Engineer: How does an antibody grip a surface where acidic and basic side chains sit among nonpolar ones, many of them on loops?

Analyst: It has to cover the nonpolar patches while giving partners to the polar groups it takes out of water. That is the problem at this site on the quinol monooxygenase YgiN from Roseateles. All structures and binding effects here are computed predictions, and none is a laboratory measurement.

Engineer: The target sequence is: MSEPAEVELYVYYKLAGAQRQAALAAFAAACQGLSEPRPRLLLRQDEDPATALETWMEIHTGPRAEQTEAALATALAPFVQGGQRHIERFVPLSPLTSA

The starting Fv, numbered sequentially along each chain, is: VH: EVQLVQSGAEVKKPGASVKVSCKASGYTFTEAVFHWVRQAPGQGLEWIGYIRLNKGEITYRRKFQGRVTMTADTSTSTVYMELSSLRSEDTAVYYCARFVVSGNQYAQIYWGQGTLVTVSS VL: DVQVTQSPSSLSASVGDRVTITCRSSQSLYWGFGTYVLSWYLHKPGKAPQLLIYEASKRASGVPDRFSGSGSGTDFTLTISSLQPEDFATYYCQQTREKPLTFGQGTKVEIK

A model of the two together, with the target as the first chain:
């Protein structure tokens, strides 16, 4: 009941669709140096009809979420449109202990 | 620098077709989305459709479906819009426009100079 | 189709005036993550349109800071804080949330 709540980071940004494969390679390379849990990577299903941009979401959890976010920020900086990573911070709601 | 250069003015009779070209320079052609927009005399801007080159996706506004064809030629970095079965109400200035992402900086839309198409008997 | 309606259709103003133009959408332009996909354009006779604002509030590259956009949901505003001689033009909003990517009918800003 008194465990410190771990922050989860939900990070989103836009990048050019043509750079997807290079950005995925940079993500994968950065993840090789990371402890578990590794961040999840999601692609927004609907596309902006006006542009050739994609929206990605990273989900960073666990006690090293800040460190894994920082690593990915560095690795993906060449690709992120406008240099803008948007970060939303969440904590788990009151834990239910069932065990 | 990004530039879009369109073909010259055209005069057509009703029932004919017109094919407007838009030659792009300055950015990777195959990573672009090209829009076509027109403005009839005394009217506002009207979106016609787009061609998204990296996915081969083409979308036309419903009122133009069946009369408009958008194509691209990567060897000349040129996109085309062809409008068939022309009517007098198709008289307008036709613009191509290209969305451009400049590295990790900023997005912009660049426009061609416009092509006047006049449809008259 | 999503419709966008501008107000006013025209206005007269003097150099130095603050000008406000509104755009109302028939449905929300929310894209997620706090963004709204509404653009503003400037158009002068004989010239191509020029993007001023995208995503409701972001200035396009090279656009002077006297231009600002605001709004959310269905209601959006373009503000010109101090009108300059080169700003007399017709202004259009455009929604890009859903195809077809519709424009407003335009607002003509004329010299008084």
């Amino acid at each position: 009941m008194s465990e410190p709540a771990e922050v989860e980071l939900y990070v989103y940004y836009k990048l050019a669709g043509a750079q997807r494969q290079a950005a995925l390679a940079a993500f994968a390379a950065a993840c090789q140096g990371l402890s578990e849990p590794r961040p999840r990577l999601l692609l927004r299903q609907d596309e902006d009809p006006a542009t050739a941009l994609e929206t990605w979401m990273e989900i960073h959890t666990g006690p090293r979420a800040e460190q894994t976010e920082a690593a990915l920020a560095t690795a993906l900086a060449p690709f992120v449109q406008g240099g803008q990573r948007h970060i939303e911070r969440f904590v788990p709601l009151s834990p239910l202990t069932s065990a | 620098e990004v530039q879009l250069v369109q073909s010259g003015a055209e005069v057509k009779k009703p029932g004919a077709s017109v094919k407007v070209s838009c030659k792009a320079s300055g950015y990777t052609f195959t990573e672009a989305v090209f829009h076509w927009v027109r403005q009839a005399p005394g009217q506002g801007l009207e979106w016609i459709g787009y061609i998204r080159l990296n996915k081969g996706e083409i979308t036309y506004r419903r009122k133009f479906q069946g009369r408009v064809t958008m194509t691209a030629d990567t060897s000349t970095s040129t996109v085309y819009m062809e409008l068939s079965s022309l009517r007098s109400e198709d008289t307008a200035v036709y613009y191509c426009a290209r969305f451009v992402v400049s590295g990790n900086q900023y997005a912009q839309i660049y426009w061609g100079q416009g092509t006047l198409v006049t449809v008259s008997s | 189709d999503v419709q966008v309606t501008q107000s006013p259709s025209s206005l007269s103003a003097s150099v130095g005036d603050r000008v406000t133009i509104t755009c109302r959408s028939s449905q929300s332009l929310y894209w997620g993550f706090g963004t709204y996909v509404l653009s503003w354009y400037l158009h002068k006779p004989g010239k191509a349109p020029q993007l001023l604002i995208y995503e409701a509030s972001k200035r396009a590259s090279g656009v002077p800071d006297r231009f600002s956009g605001s709004g959310s949901g269905t209601d959006f505003t373009l503000t010109i804080s101090s009108l300059q001689p080169e700003d007399f033009a017709t202004y259009y909003c455009q929604q890009t949330r859903e195809k077809p990517l519709t424009f407003g009918q335009g607002t003509k800003v004329e010299i008084k």

Each design is built on and compared with the best so far, the reference. What do VH Ala107Thr in CDR-H3 and VL Thr96Met in CDR-L3 do?

Analyst: The modelled interface is essentially unchanged, so the start remains the reference. Neither Fv is placed reliably on the target, which leaves no contacts to compare.

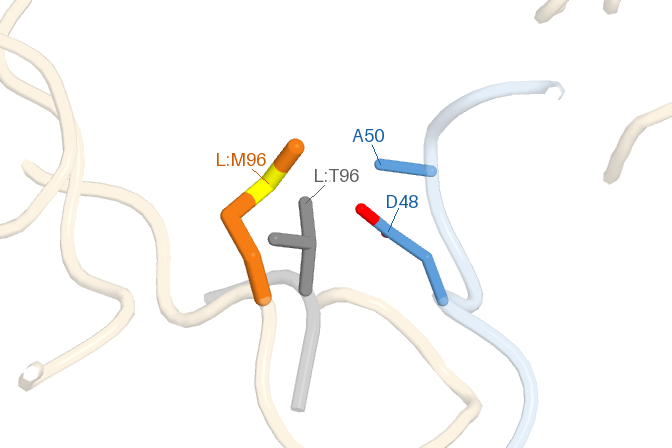
VL Thr96Met with target Asp48 and Ala50, showing the old side chain in gray, the new in orange and target residues in blue. In every panel, a dashed line is a polar contact in that particular model; the text goes by what most predictions agree on, which may be fewer bonds.

Engineer: And VL Trp31Tyr, in CDR-L1?

Analyst: The modelled interaction stays about the same, and Trp is kept. Tyr is a smaller aromatic residue, but its position on the target is uncertain.

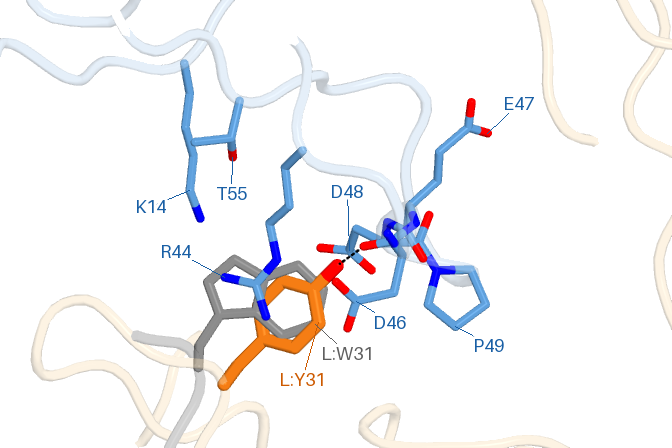
VL Trp31Tyr with target Lys14, Arg44, Glu47 and Asp48.

Engineer: What about VH Ala107Tyr with VL Arg97Tyr?

Analyst: The modelled interface deteriorates. CDR-H3 gains bulk and CDR-L3 loses a positive charge, but without a dependable structure neither can be singled out.

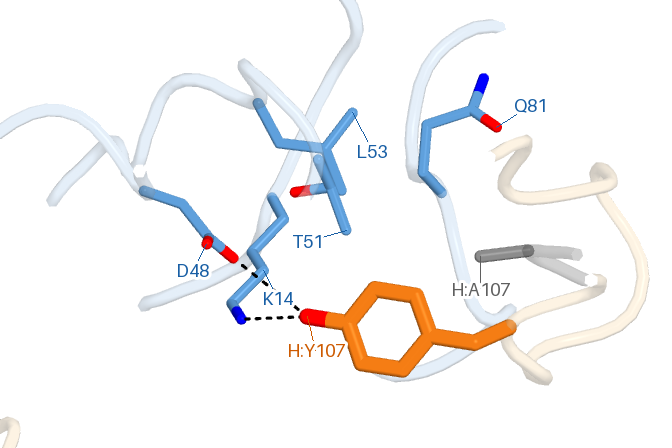
VH Ala107Tyr with target Thr51, Leu53 and Gln81.

Engineer: Suppose VH Glu31Phe and Ala107Ser join VL Trp31Glu and Phe33Leu.

Analyst: The modelled interaction gets weaker. CDR-L1 gives up two aromatic side chains, which might cost packing surface, though no trustworthy contacts confirm that.

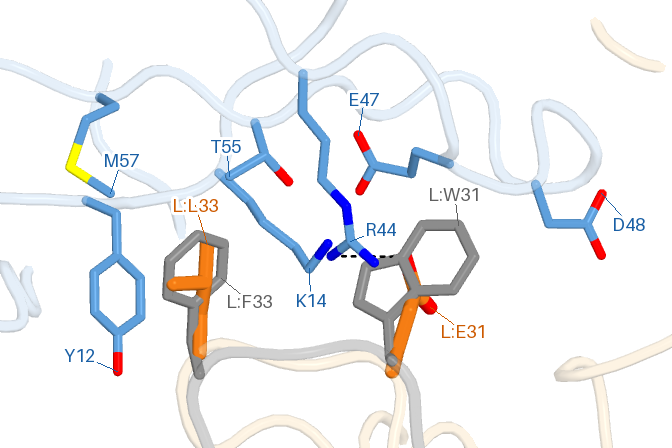
VL Trp31Glu and Phe33Leu with target Tyr12, Lys14 and Arg44.

Engineer: How about VH Glu31Asp and Gln105Glu with VL Trp31Tyr and Phe33Ala?

Analyst: This design has a weaker modelled interaction too. It shortens an acid in CDR-H1, adds one in CDR-H3 and trims CDR-L1. Its placement is too uncertain to show which matters.

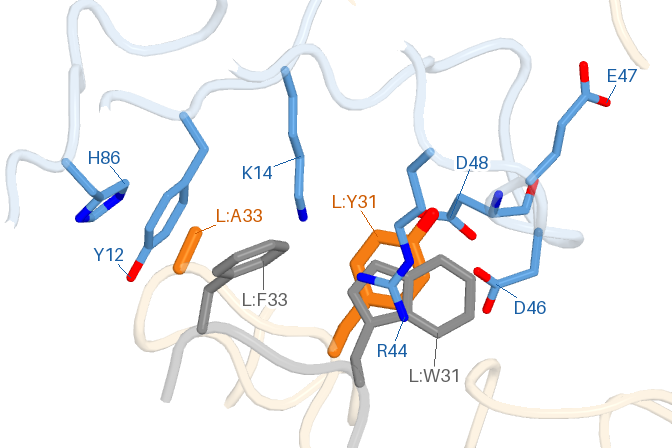
VL Trp31Tyr and Phe33Ala with target Tyr12, Lys14 and His86.

Engineer: And VL Trp31Tyr and Phe33Ala by themselves?

Analyst: The modelled interface deteriorates again. Since Trp31Tyr alone makes little difference, I suspect the cut to Ala, alone or in combination, although there are no reliable contacts to check.

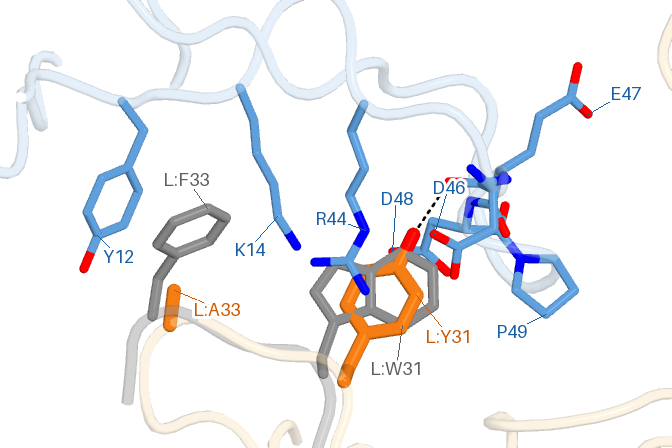
VL Trp31Tyr and Phe33Ala with target Tyr12, Arg44 and Pro49.

Engineer: What does VL Leu101Asp do in CDR-L3?

Analyst: It weakens the modelled interaction. A carboxylate is costly to bury where a hydrocarbon sat, but with the complex unresolved, that is only a possible reason.

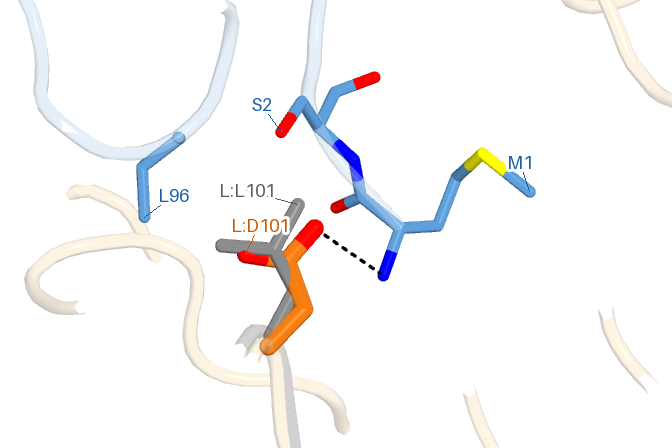
VL Leu101Asp with target Met1, Ser2 and Leu96, the old binder overlaid on the new pose.

Engineer: What about VL Phe33Val alone?

Analyst: The modelled interface holds roughly level, so Phe stays. A smaller hydrophobic side chain seems tolerated in this poorly positioned Fv.

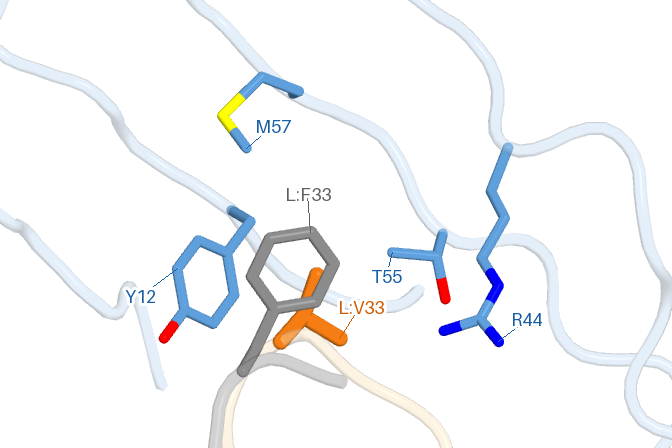
VL Phe33Val with target Tyr12, Arg44, Thr55 and Met57.

Engineer: Take VH Asn54His and Tyr106Ile with VL Gly32Tyr and Leu101Asp.

Analyst: The modelled interface deteriorates, with no dependable geometry to explain it. VL Leu101Asp is unfavorable alone, so this says little about its companions.

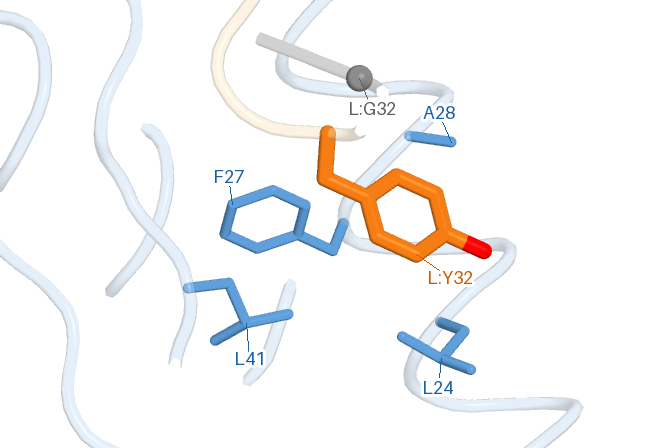
VL Gly32Tyr with target Leu24, Phe27 and Leu41, the old binder overlaid on the new pose.

Engineer: What happens with VH Phe99Gln and Asn104Gln plus VL Trp31Asn and Glu55Trp?

Analyst: The modelled interaction gets weaker. Rings in CDR-H3 and CDR-L1 become amides, while CDR-L2 trades an acid for a bulky ring. The docking remains unsettled, so the cause is unknown.

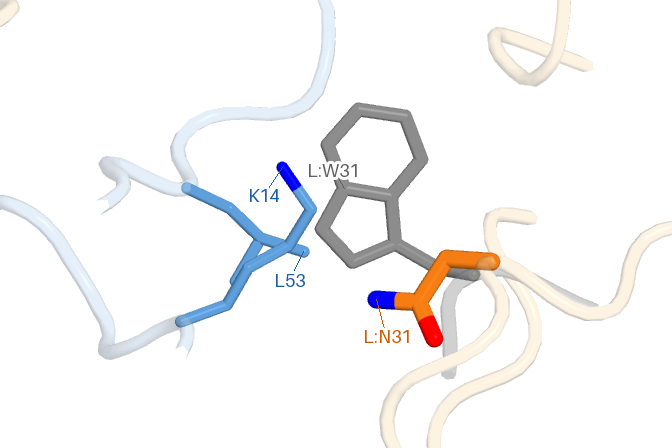
VL Trp31Asn with target Lys14 and Leu53, the old binder overlaid on the new pose.

Engineer: And VL Phe33Trp?

Analyst: There is no real change in the modelled interaction, and the start remains the reference. The larger ring does have a defined place, against target Tyr12 and Met57, but that brings no clear overall advantage.

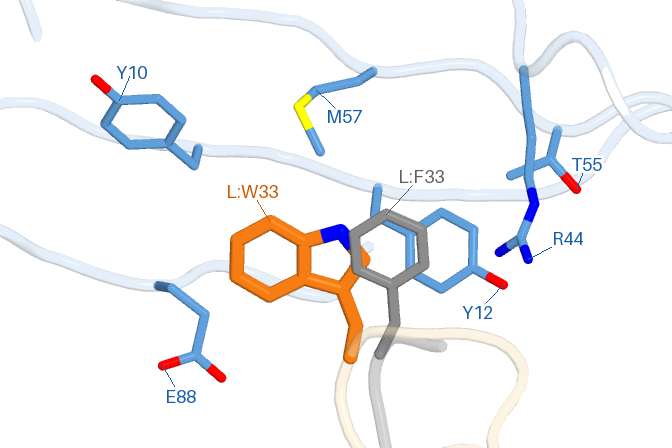
VL Phe33Trp with target Tyr12, Met57 and Glu88.

Engineer: How do VH Val33Gln, Asn54Leu and Asn104Met fare with VL Phe33Val?

Analyst: The modelled interface deteriorates. VL Phe33Val is about neutral alone, which casts suspicion on the mutations in the three VH loops, but no reliable contacts narrow it down.

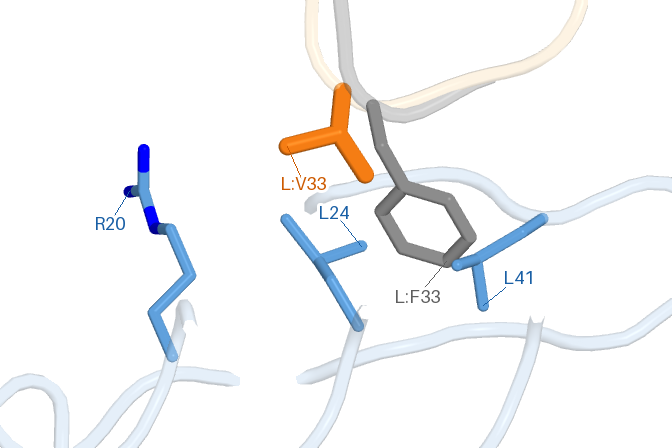
VL Phe33Val with target Arg20, Leu24 and Leu41, the old binder overlaid on the new pose.

Engineer: What about VH Arg52Asn, Phe99Tyr and Tyr106Gln with VL Gly32Phe?

Analyst: The modelled interface improves greatly, and this design becomes the reference with all four mutations. Unlike the start, it has a defined position on the target. In CDR-L1, VL Phe32 lies against target Lys14, Thr55 and His86, offering those strand residues a broad surface that Gly lacks. In CDR-H3, VH Tyr99 rests on target loop residues Ala50 and Thr51, whose small side chains can let a ring approach closely.

VH Asn52 in CDR-H2 only grazes target Glu47 and Ala52, as VH Gln106 does target Gln81 and Gly82. The two rings are plausible contributors, but the mutations arrive together, so none can take the credit.

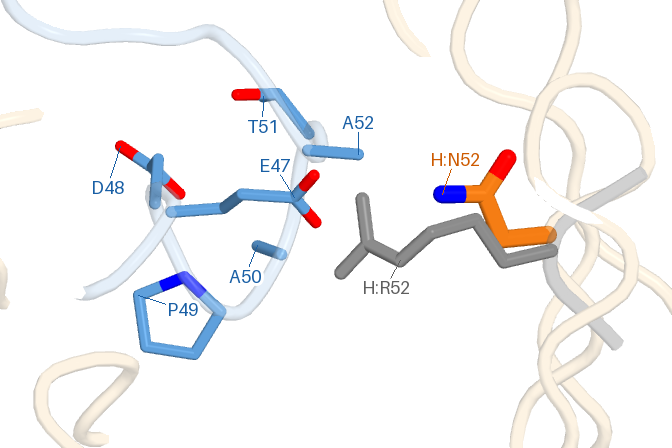
VH Arg52Asn with target Glu47, Asp48 and Ala52.

Engineer: Suppose VH Asn52Arg restores the starting residue, alongside VL Lys58Asn.

Analyst: The modelled interaction gets stronger, and both mutations enter the reference. Where Asn hardly reaches, VH Arg52 forms a salt bridge with target Glu47 and leans on target Ala52. In CDR-L2, VL Lys58's hydrogen bond to target Gln84 gives way to a marginal contact from Asn. Elsewhere, VL Phe33 picks up target Ile87, while VH Asn54 leaves target Ala18. A long cation meeting an acidic loop is the likeliest explanation, though neither mutation is isolated.

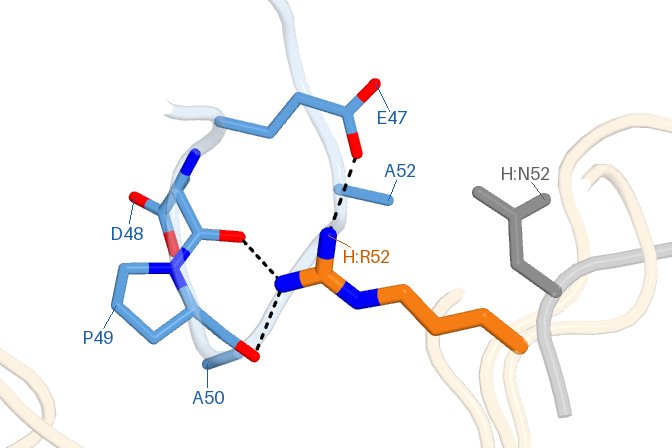
VH Asn52Arg with target Glu47, Pro49 and Ala52.

Engineer: What do VH Arg52Lys and VL Phe33Leu do?

Analyst: They make the modelled interaction much weaker, so neither is kept. VH Lys52 retains the salt bridge to target Glu47 and hydrogen bonds to the backbone of target Asp48 and Thr51, but loses the packing against Ala52. VL Leu33 still meets target Tyr12 and Glu88 but misses Ile87.

Their neighbors change too. VL Trp31 and Phe32 both lose target Lys14, and Phe32 also loses target Tyr13. New contacts, from VH Val33 to target Thr51 and VH Lys55 to target Glu47, evidently do not compensate. Charge and hydrophobicity are preserved, so I infer that shape matters at one or both positions.

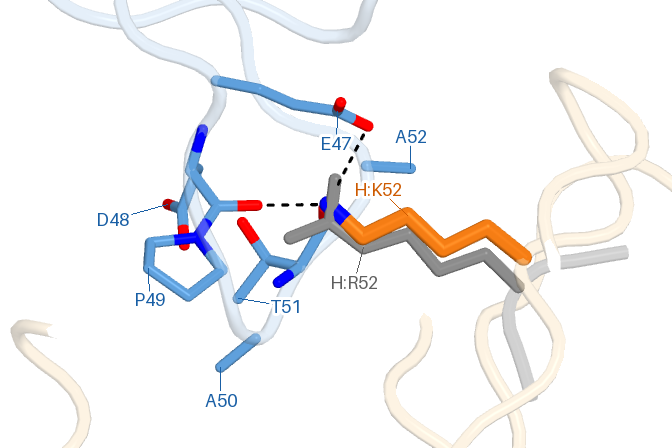
VH Arg52Lys with target Glu47, Asp48, Thr51 and Ala52.

Engineer: And VL Lys99Phe, in CDR-L3?

Analyst: The modelled interface improves, making this the reference. Lys has no consistent partner, whereas Phe settles against target Pro49. Aromatic faces pair well with proline rings, which probably explains the gain, even though VL Leu101 gives up its own contact with that proline.

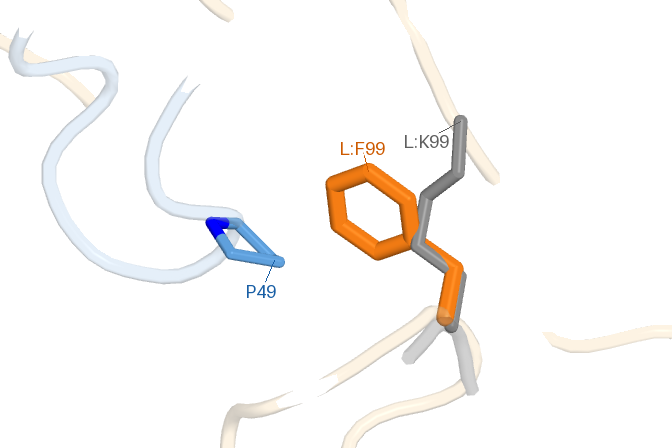
VL Lys99Phe with target Pro49.

Engineer: How about VH Gln106Pro with VL Trp31Asp?

Analyst: The modelled interface deteriorates sharply, and the reference stands. VL Trp31 nestles among target Lys14, Arg44, Glu47, Asp48 and Pro49, hydrogen bonding to target Thr55 and, through its own backbone, to Arg44. Asp replaces all that with salt bridges to Lys14 and Arg44. VL Phe32 also loses target Tyr13, VL Arg97 loses its salt bridge with target Asp46, and VH Glu57 comes near the similarly charged target Glu47.

The new ion pairs seem a poor substitute for the indole's packing. VH residue 106 only skims the target either way, but Pro restricts the backbone and may share the blame.

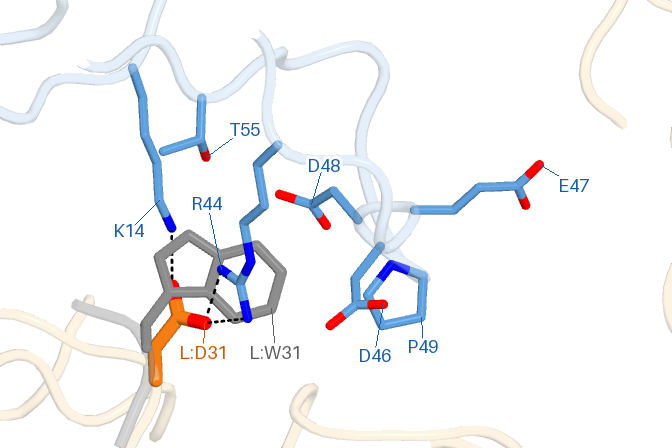
VL Trp31Asp with target Lys14, Arg44, Pro49 and Thr55.

Engineer: Which design is best overall?

Analyst: The one carrying VH Phe99Tyr and Tyr106Gln with VL Gly32Phe, Lys58Asn and Lys99Phe, and with VH Arg52 as at the start. Its modelled interaction is far stronger than the starting Fv's, and its interface is confidently predicted.

Its sequence is: VH: EVQLVQSGAEVKKPGASVKVSCKASGYTFTEAVFHWVRQAPGQGLEWIGYIRLNKGEITYRRKFQGRVTMTADTSTSTVYMELSSLRSEDTAVYYCARYVVSGNQQAQIYWGQGTLVTVSS VL: DVQVTQSPSSLSASVGDRVTITCRSSQSLYWFFGTYVLSWYLHKPGKAPQLLIYEASNRASGVPDRFSGSGSGTDFTLTISSLQPEDFATYYCQQTREFPLTFGQGTKVEIK

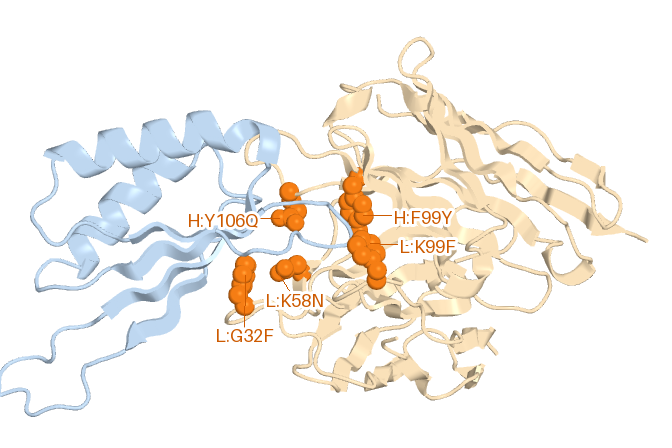
The whole final complex, with the target pale blue, the binder pale orange and side chains that differ from the start as orange spheres.

Engineer: So what does this target want from a binder?

Analyst: The predictions favor an aromatic run in CDR-L1, VL Trp31, Phe32 and Phe33, covering the target strands around Tyr12, Lys14, Thr55 and His86. They also favor enclosing the target loop from Pro49 to Thr51 with the rings of VL Phe99, VH Tyr99 and VH His35, supported by nonpolar VL Leu101.

Complementary charges accompany that packing: VH Arg52 and Lys55 pair with target Glu47, VL Arg97 with target Asp46, and VL Glu55 with target Lys14, although the last two binder residues also sit near like charges. CDR-H3 adds backbone hydrogen bonds to target Gln81, and the amide of VH Asn104 bonds to the backbone of target Ala77.

The predictions argue against Asp at VL 101. With less certainty, because the mutations come in groups, they also disfavor an acid at VL 31, Ala at VL 33, and Lys at VH 52 combined with Leu at VL 33. Above all, they favor matching the target's charges without giving up aromatic packing.